# A minibinder meets a receiver domain, side chain by side chain

Our starting design is a 70-residue minibinder that lays its first helix and its sheet against a helix of the target, while its fourth strand reaches a neighboring loop. The target is a response regulator receiver domain-containing protein from Alphaproteobacteria.

Target sequence: MAEIGGEANGIGRVLVVDDDQAVLSSLKFALELEGFTVQTYASGTEVLGDALLPGAGCLVIDYNLLEMNGLDLLDDLRRRHVELPAILITTHPNRALRARAAGASVPIVEKPLLGNALTVAIRAALADPRGPGLGMDAPTTH

Starting binder: MTAYERAKRLAEKYGAKLFERRLGDRIILEVVYKAAPDRYVRVVVELTEDGELIRTHSVESDEELRRVLQ

A model of the two together, with the target as the first chain:
């Protein structure tokens, strides 16, 4: 719960990391329409360099970042004590990627982002930020 | 404020064109804007007839949507 917040008009905060500006822009629009407060990062380096990351929220991370993959980024964030729940977005995840994400308790939502799968995953993550959302949300497993 | 009203305000903020149509008992909004040089975005918003959000679809666009923004 954001305590700063007279202007925390959202149902939660989402931090989106993707080096595709069109994806960042469309996700920001869609998530703001849902009522979320959205922060965008165009690279893993940008989010790793942000000393003011919020203490509450949900990370949405693209797997195929130019400088690193999204799960390695998450590992680095965890080493820096960023404990936000995370969701991985990607196109055509293969079996090895699915296994790695499952081992890290990170749900995958496949691109293109059709329907409500991403929003459902975000709401689940915000509802239980300490626990991974594995059992709470598995309607989209491809 | 309804999701319909929020969509209109966001479209203005993004400098987007907004197209509205009806499909059965649903309102479909298509929001089209230039997200980056040579990159166009279409966000499709599905609403109830009362303007409440059902779902969104983010679709990155190409040359065919450029004409809409002219």
């Amino acid at each position: 719960m954001a305590e700063i917040g007279g202007e925390a008009n959202g149902i939660g905060r989402v931090l989106v990391v993707d080096d595709d500006q069109a994806v960042l822009s469309s996700l920001k629009f869609a998530l703001e329409l849902e009522g979320f407060t959205v922060q965008t990062y165009a690279s893993g380096t940008e989010v790793l360099g942000d000393a003011l990351l919020p203490g509450a929220g949900c990370l949405v991370i693209d797997y195929n970042l130019l400088e690193m993959n999204g799960l390695d980024l998450l590992d680095d964030l965890r080493r820096r004590h960023v404990e936000l729940p995370a969701i991985l977005i990607t196109t055509h995840p293969n079996r090895a990627l699915r296994a790695r994400a499952a081992g890290a308790s990170v749900p995958i939502v496949e691109k293109p982002l059709l329907g409500n799968a991403l929003t459902v995953a975000i709401r689940a993550a915000l509802a239980d930020p300490r626990g991974p959302g594995l059992g709470m949300d598995a309607p989209t497993t491809h | 404020m309804t999701a319909y009203e929020r969509a209109k305000r966001l479209a203005e903020k993004y400098g987007a064109k907004l197209f509205e149509r009806r499909l059965g008992d649903r309102i479909i909004l298509e929001v089209v804007y230039k997200a980056a040089p040579d990159r166009y975005v279409r966000v499709v918003v599905e609403l109830t007839e009362d303007g409440e959000l059902i779902r969104t679809h983010s679709v990155e666009s190409d040359e065919e949507l450029r004409r809409v923004l002219q």

Every structure we discuss is a model, and every effect on binding is a prediction from a computed interface score, with no experiment behind it.

At one end of the target helix, binder L10, V31, V43 and V45 cover the hydrophobic patch formed by target F29 and L33. At the other, binder V41 meets target A22 and S26, and binder R39 forms a salt bridge with target D20. Mutations are always in the binder, and each variant is built on and compared with the best design so far, which we call the reference.

## A7Y and Y14W

This variant is far inferior by the score. In the reference's first helix, A7 grazes target F29 and L33, while Y14 hydrogen-bonds to target E32 and the F29 backbone. Two larger side chains may crowd this face, but the variant cannot be placed reliably, so we have no new contacts to inspect.

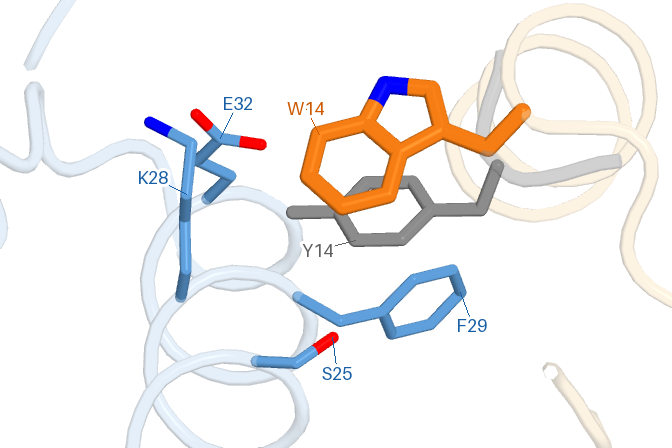
Y14W laid onto the earlier pose near target F29 and E32, with the old side chain gray, the new one orange and target residues blue. Only one of the repeated predictions is pictured each time, with dashes for its possible hydrogen bonds; the text follows the consensus of the predictions, so the two can differ.

## A3K and A11P

The score rates this pair far inferior. The original alanines brush target L33 and F29, respectively, and again no trustworthy pose emerges. Proline lacks the amide hydrogen a helix relies on, so it may distort helix 1, though the lysine could share the blame.

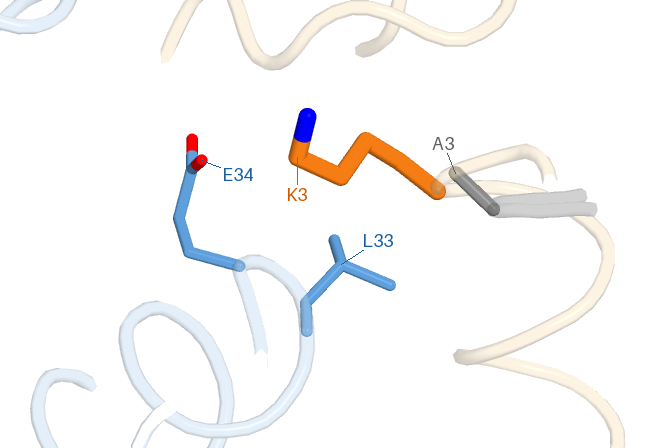
A3K beside target L33 and E34.

## V43L and L53Y

Here the result is inferior by the score. On strand 3, L43 keeps target F29 and adds A30; in the loop, Y53 meets target L33 and E34 as leucine did. Elsewhere, binder K13 loses its salt bridge and Y14 its bond to the target backbone, so the extra bulk may shift the fit.

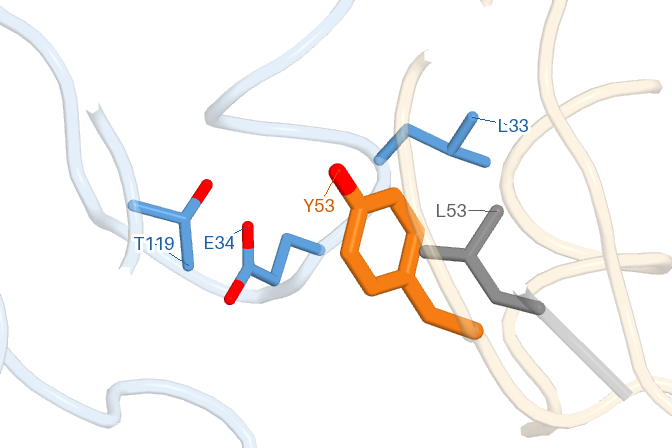
L53Y with target L33, E34 and T119.

## I54L and H57M

These mutations leave the score about level. On strand 4, M57 preserves histidine's contact with target L114, while position 54 loses its backbone hydrogen bond to target N116. That bond seems dispensable, and the starting design remains our reference.

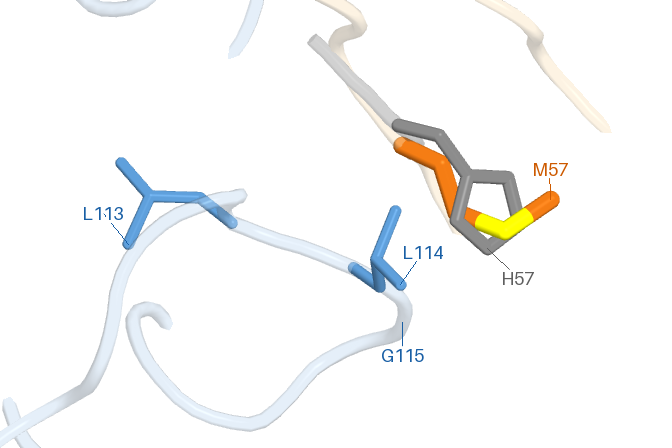
H57M against target L113, L114 and G115.

## F19Y and V41I

This variant is far superior by the score, and both mutations carry forward. On strand 3, position 41 keeps target A22 and exchanges S26 for V23, while binder Y33 gains contact with target A22 and S26. Isoleucine's extra carbon plausibly suits the small hydrophobic surface of target A22 and V23. Position 19, on strand 1, has no lasting target contact before or after, but we cannot separate the two contributions.

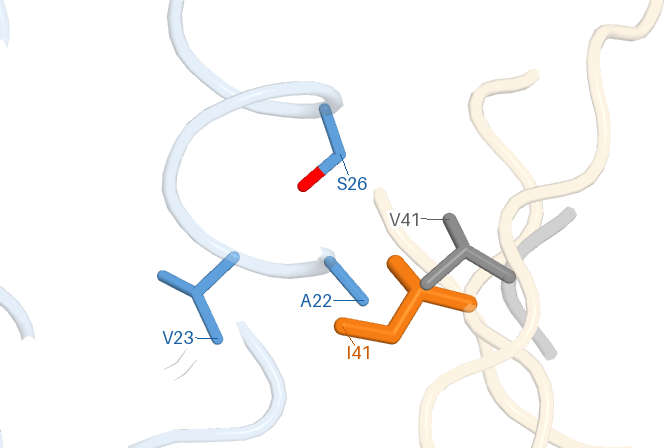
V41I near target A22, V23 and S26, with the old binder laid onto the new pose.

## Y14W and E60F

Against the new reference, this pair is inferior by the score. W14 spreads over target S25, K28 and F29 but gives up tyrosine's hydrogen bond to target E32. Loop residue F60 reaches target A22 and V23, while binder I41 loses its hold on that valine. The new ring may simply displace a useful contact.

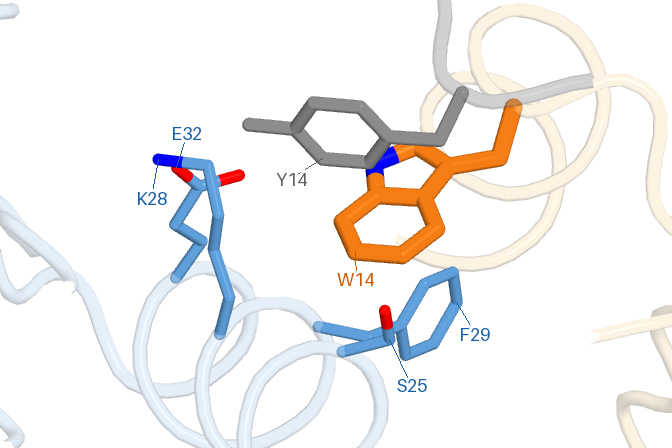
Y14W among target S25, K28, F29 and E32.

## R6Y and L53Y

The two tyrosines prove far inferior by the score. In helix 1, R6 donates a hydrogen bond to the backbone of target L33; Y6 instead leans against target I4 and L33. Y53 makes fuller contact with target L33 and E34. Added packing apparently fails to repay the lost bond, although either ring could be responsible.

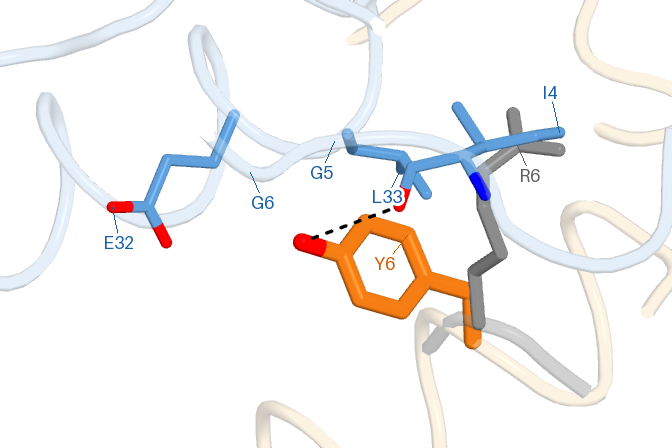
R6Y near target I4, E32 and L33.

## V43W and S58I

By the score, this combination is far inferior. W43 leaves target S26 and spans F29, A30 and L33. On strand 4, I58 retains serine's backbone bond to target L113 and reaches S26 and L27. The contacts alone do not explain the drop, but tryptophan may be too large between sheet and helix.

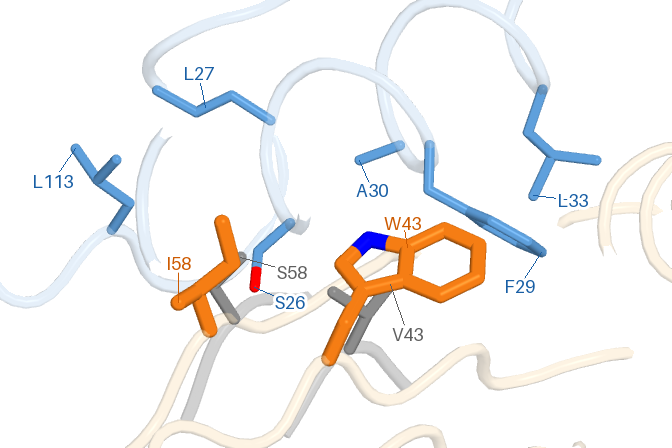
S58I and V43W facing target S26, L27, F29, A30, L33 and L113.

## R6L and H57W

This variant comes out inferior by the score. L6 touches target L33, but its side chain cannot donate arginine's hydrogen bond. W57 rests against target L114 and G115, on a loop that histidine only skims. Both replacements of R6 accompany a decline, which suggests its polar contact matters.

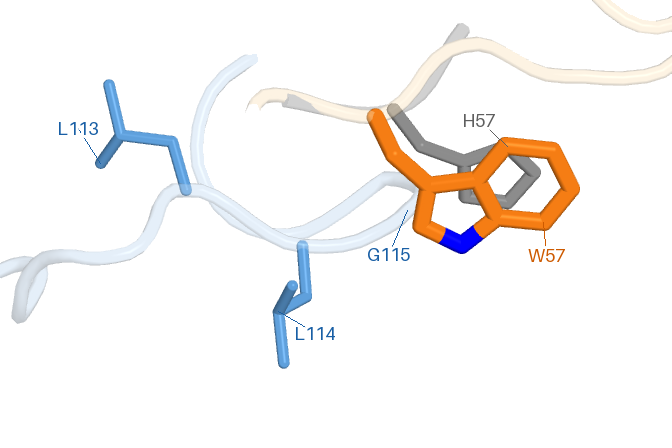
H57W alongside target L113, L114 and G115.

## A36S and S58I

This pair is superior by the score, and the variant becomes our reference. Position 36, on strand 2, has no persistent target contact in either form. I58 keeps both the backbone bond and the packing with target L113 and adds S26 and L27, so one hydrophobic side chain now bridges the target's helix and loop. That is the likelier source of the gain, and it points to V43W as the earlier problem.

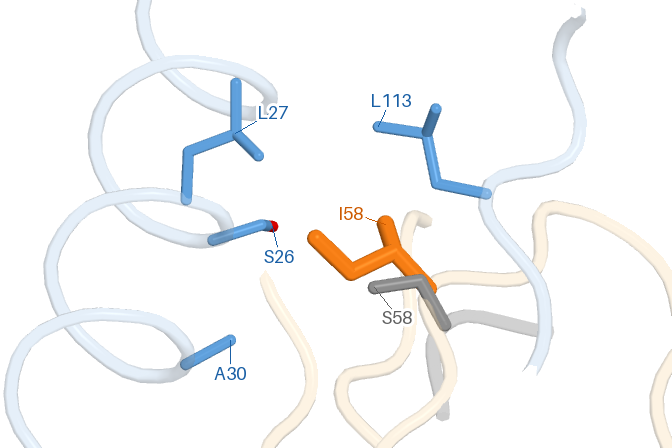
S58I amid target S26, L27, A30 and L113.

## R39V and H57F

The score places this variant far below the reference. Shortening R39 on strand 3 removes the salt bridge to target D20. H57, which now touches target L114 and hydrogen-bonds to the G115 backbone, becomes a ring that merely contacts G115. Binder T56 also loses its backbone bond to that glycine. Any of these polar losses could be costly.

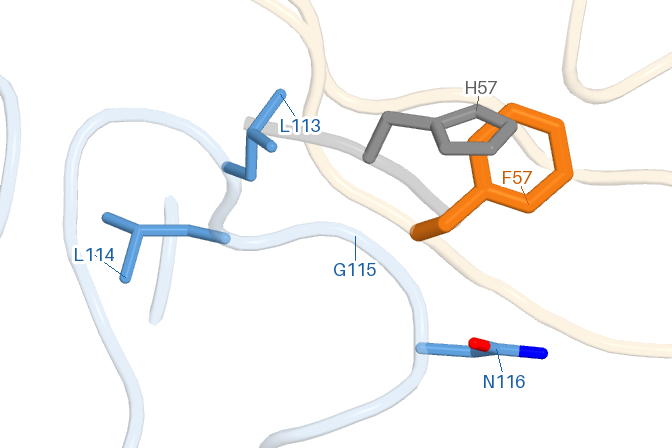
H57F by target L113, L114, G115 and N116.

## A11V and E64Q

Together these are about neutral by the score. V11 sits more fully against target F29 than alanine does, and Q64, in helix 2, keeps glutamate's contact with target P112. The charge at position 64 appears unnecessary, and the reference stands.

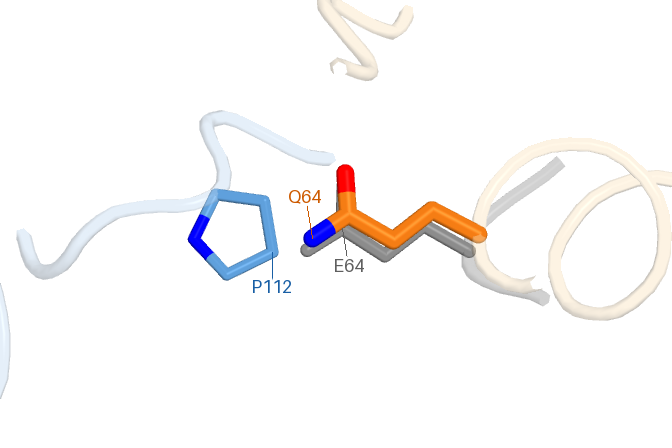
E64Q next to target P112.

## V43I and E64Q

The score is essentially unchanged. I43 keeps target S26 and trades A30 for F29, while Q64 again meets target P112. Position 43 seems to accept a modest enlargement that keeps valine's branching near the backbone, which neither leucine nor tryptophan does.

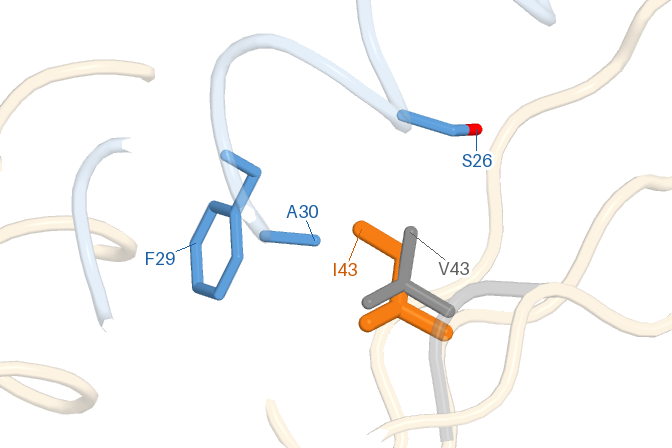
V43I opposite target S26, F29 and A30.

## A11Q and E64L

This variant roughly ties the reference by the score. Q11, like alanine, only grazes target F29. L64 extends from target P112 to L114, while binder A7 loses target L33. These changes may cancel, or each may matter little.

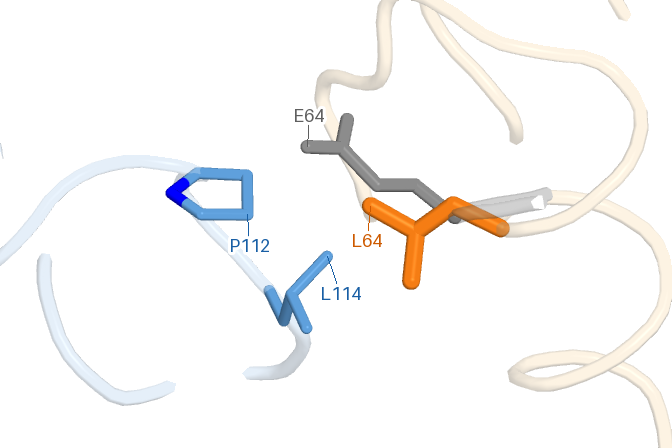
E64L with target P112 and L114.

## A3I and Y33Q

We see no clear change in the score. I3 makes firmer contact with target L33. On strand 2, Q33 keeps target S25 and A22 but loses S26. The aromatic ring may be replaceable here, unless the isoleucine is masking its loss.

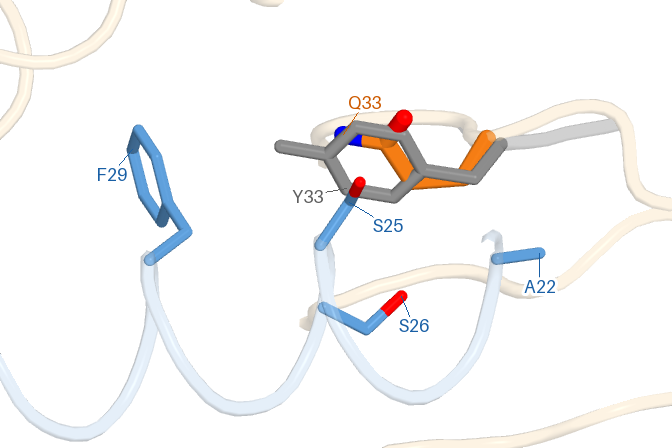
Y33Q near target A22, S25, S26 and F29.

## H57T and I58S

These mutations are far inferior by the score. T57 still touches target L114 but loses the hydrogen bond to G115. S58 gives up target S26 and L27, along with the backbone bond to L113. Serine made that bond in an earlier reference, so the two changes may be loosening strand 4 together.

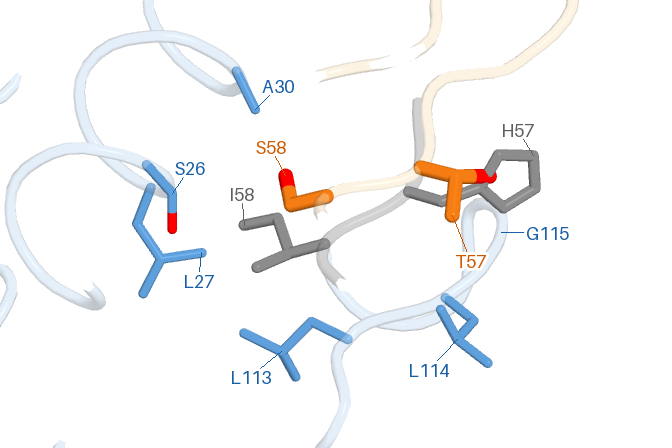
I58S and H57T with target S26, L27, L113, L114 and G115.

## I58L and E64D

The score finds this variant comparable to the reference. L58 reproduces isoleucine's contacts with target S26, L27 and L113, including the backbone bond, so either aliphatic shape seems to serve. The shorter D64 keeps only a light touch on target P112, at no evident cost.

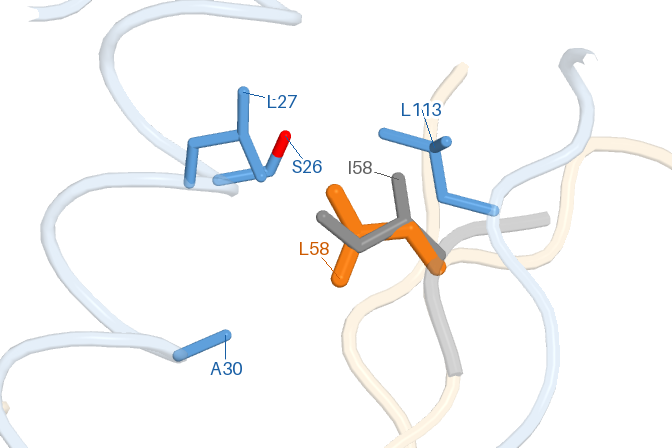
I58L among target S26, L27, A30 and L113.

## H57I and V68T

This variant is far inferior by the score. I57 retains target L114 but loses histidine's bond to G115, and binder T56 loses its backbone bond there too. In helix 2, the more polar T68 largely lets go of target L114. Hydrophobic contact at position 57 seems a poor substitute for the hydrogen bond, though V68T may contribute.

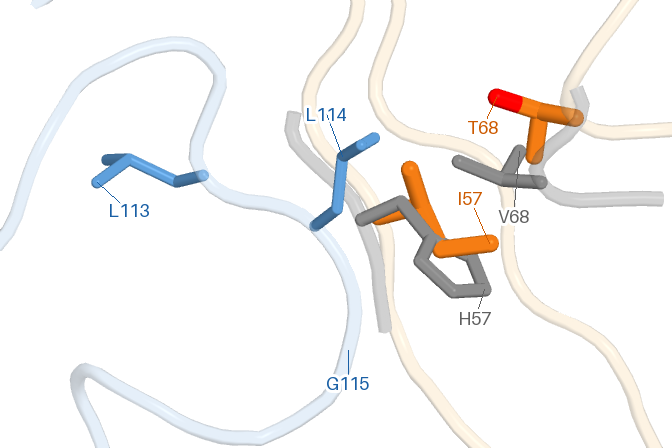
H57I and V68T beside target L113, L114 and G115.

## What the target wants from a binder

The best design overall carries F19Y, A36S, V41I and S58I. It is far superior to the start by the score, and its interface is predicted with confidence.

Final binder: MTAYERAKRLAEKYGAKLYERRLGDRIILEVVYKASPDRYIRVVVELTEDGELIRTHIVESDEELRRVLQ

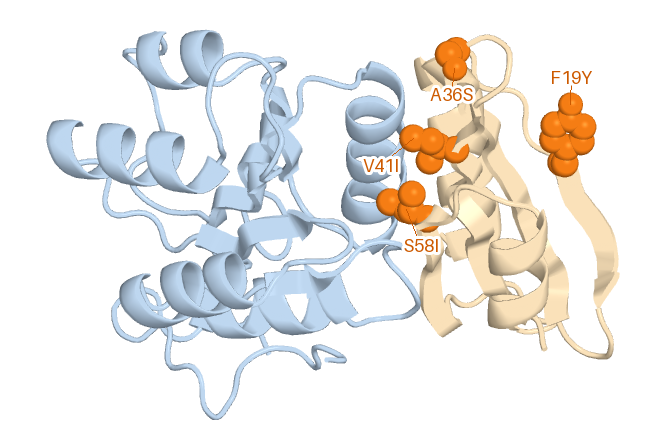
The final complex, with the target pale blue, the binder pale orange and side chains that differ from the start as orange spheres.

The predictions favor medium-sized aliphatic side chains along the target helix: isoleucine at binder position 41 against target A22 and V23, valine or isoleucine at 43, and isoleucine or leucine at 58 to bridge target L27 and L113. Binder L10, V31 and V45 cover target F29 and L33, though they are never varied.

Around that core, they favor keeping the polar anchors: binder R6 to the backbone of target L33, binder Y14 to target E32, and binder R39 to target D20. Strand 4 fares best with its backbone bonded to target L113 and G115, and with binder V68 nearby against target L114. At binder position 57, methionine is tolerated early, but once histidine bonds to target G115, every variant replacing it is far inferior.

Binder position 64 is permissive, and position 11 accepts valine or glutamine. The predictions disfavor proline within helix 1, bulky rings at positions 7, 43 and 53, and exchanging a polar anchor for more hydrophobic surface. Because the mutations come in pairs, each of these preferences remains an inference.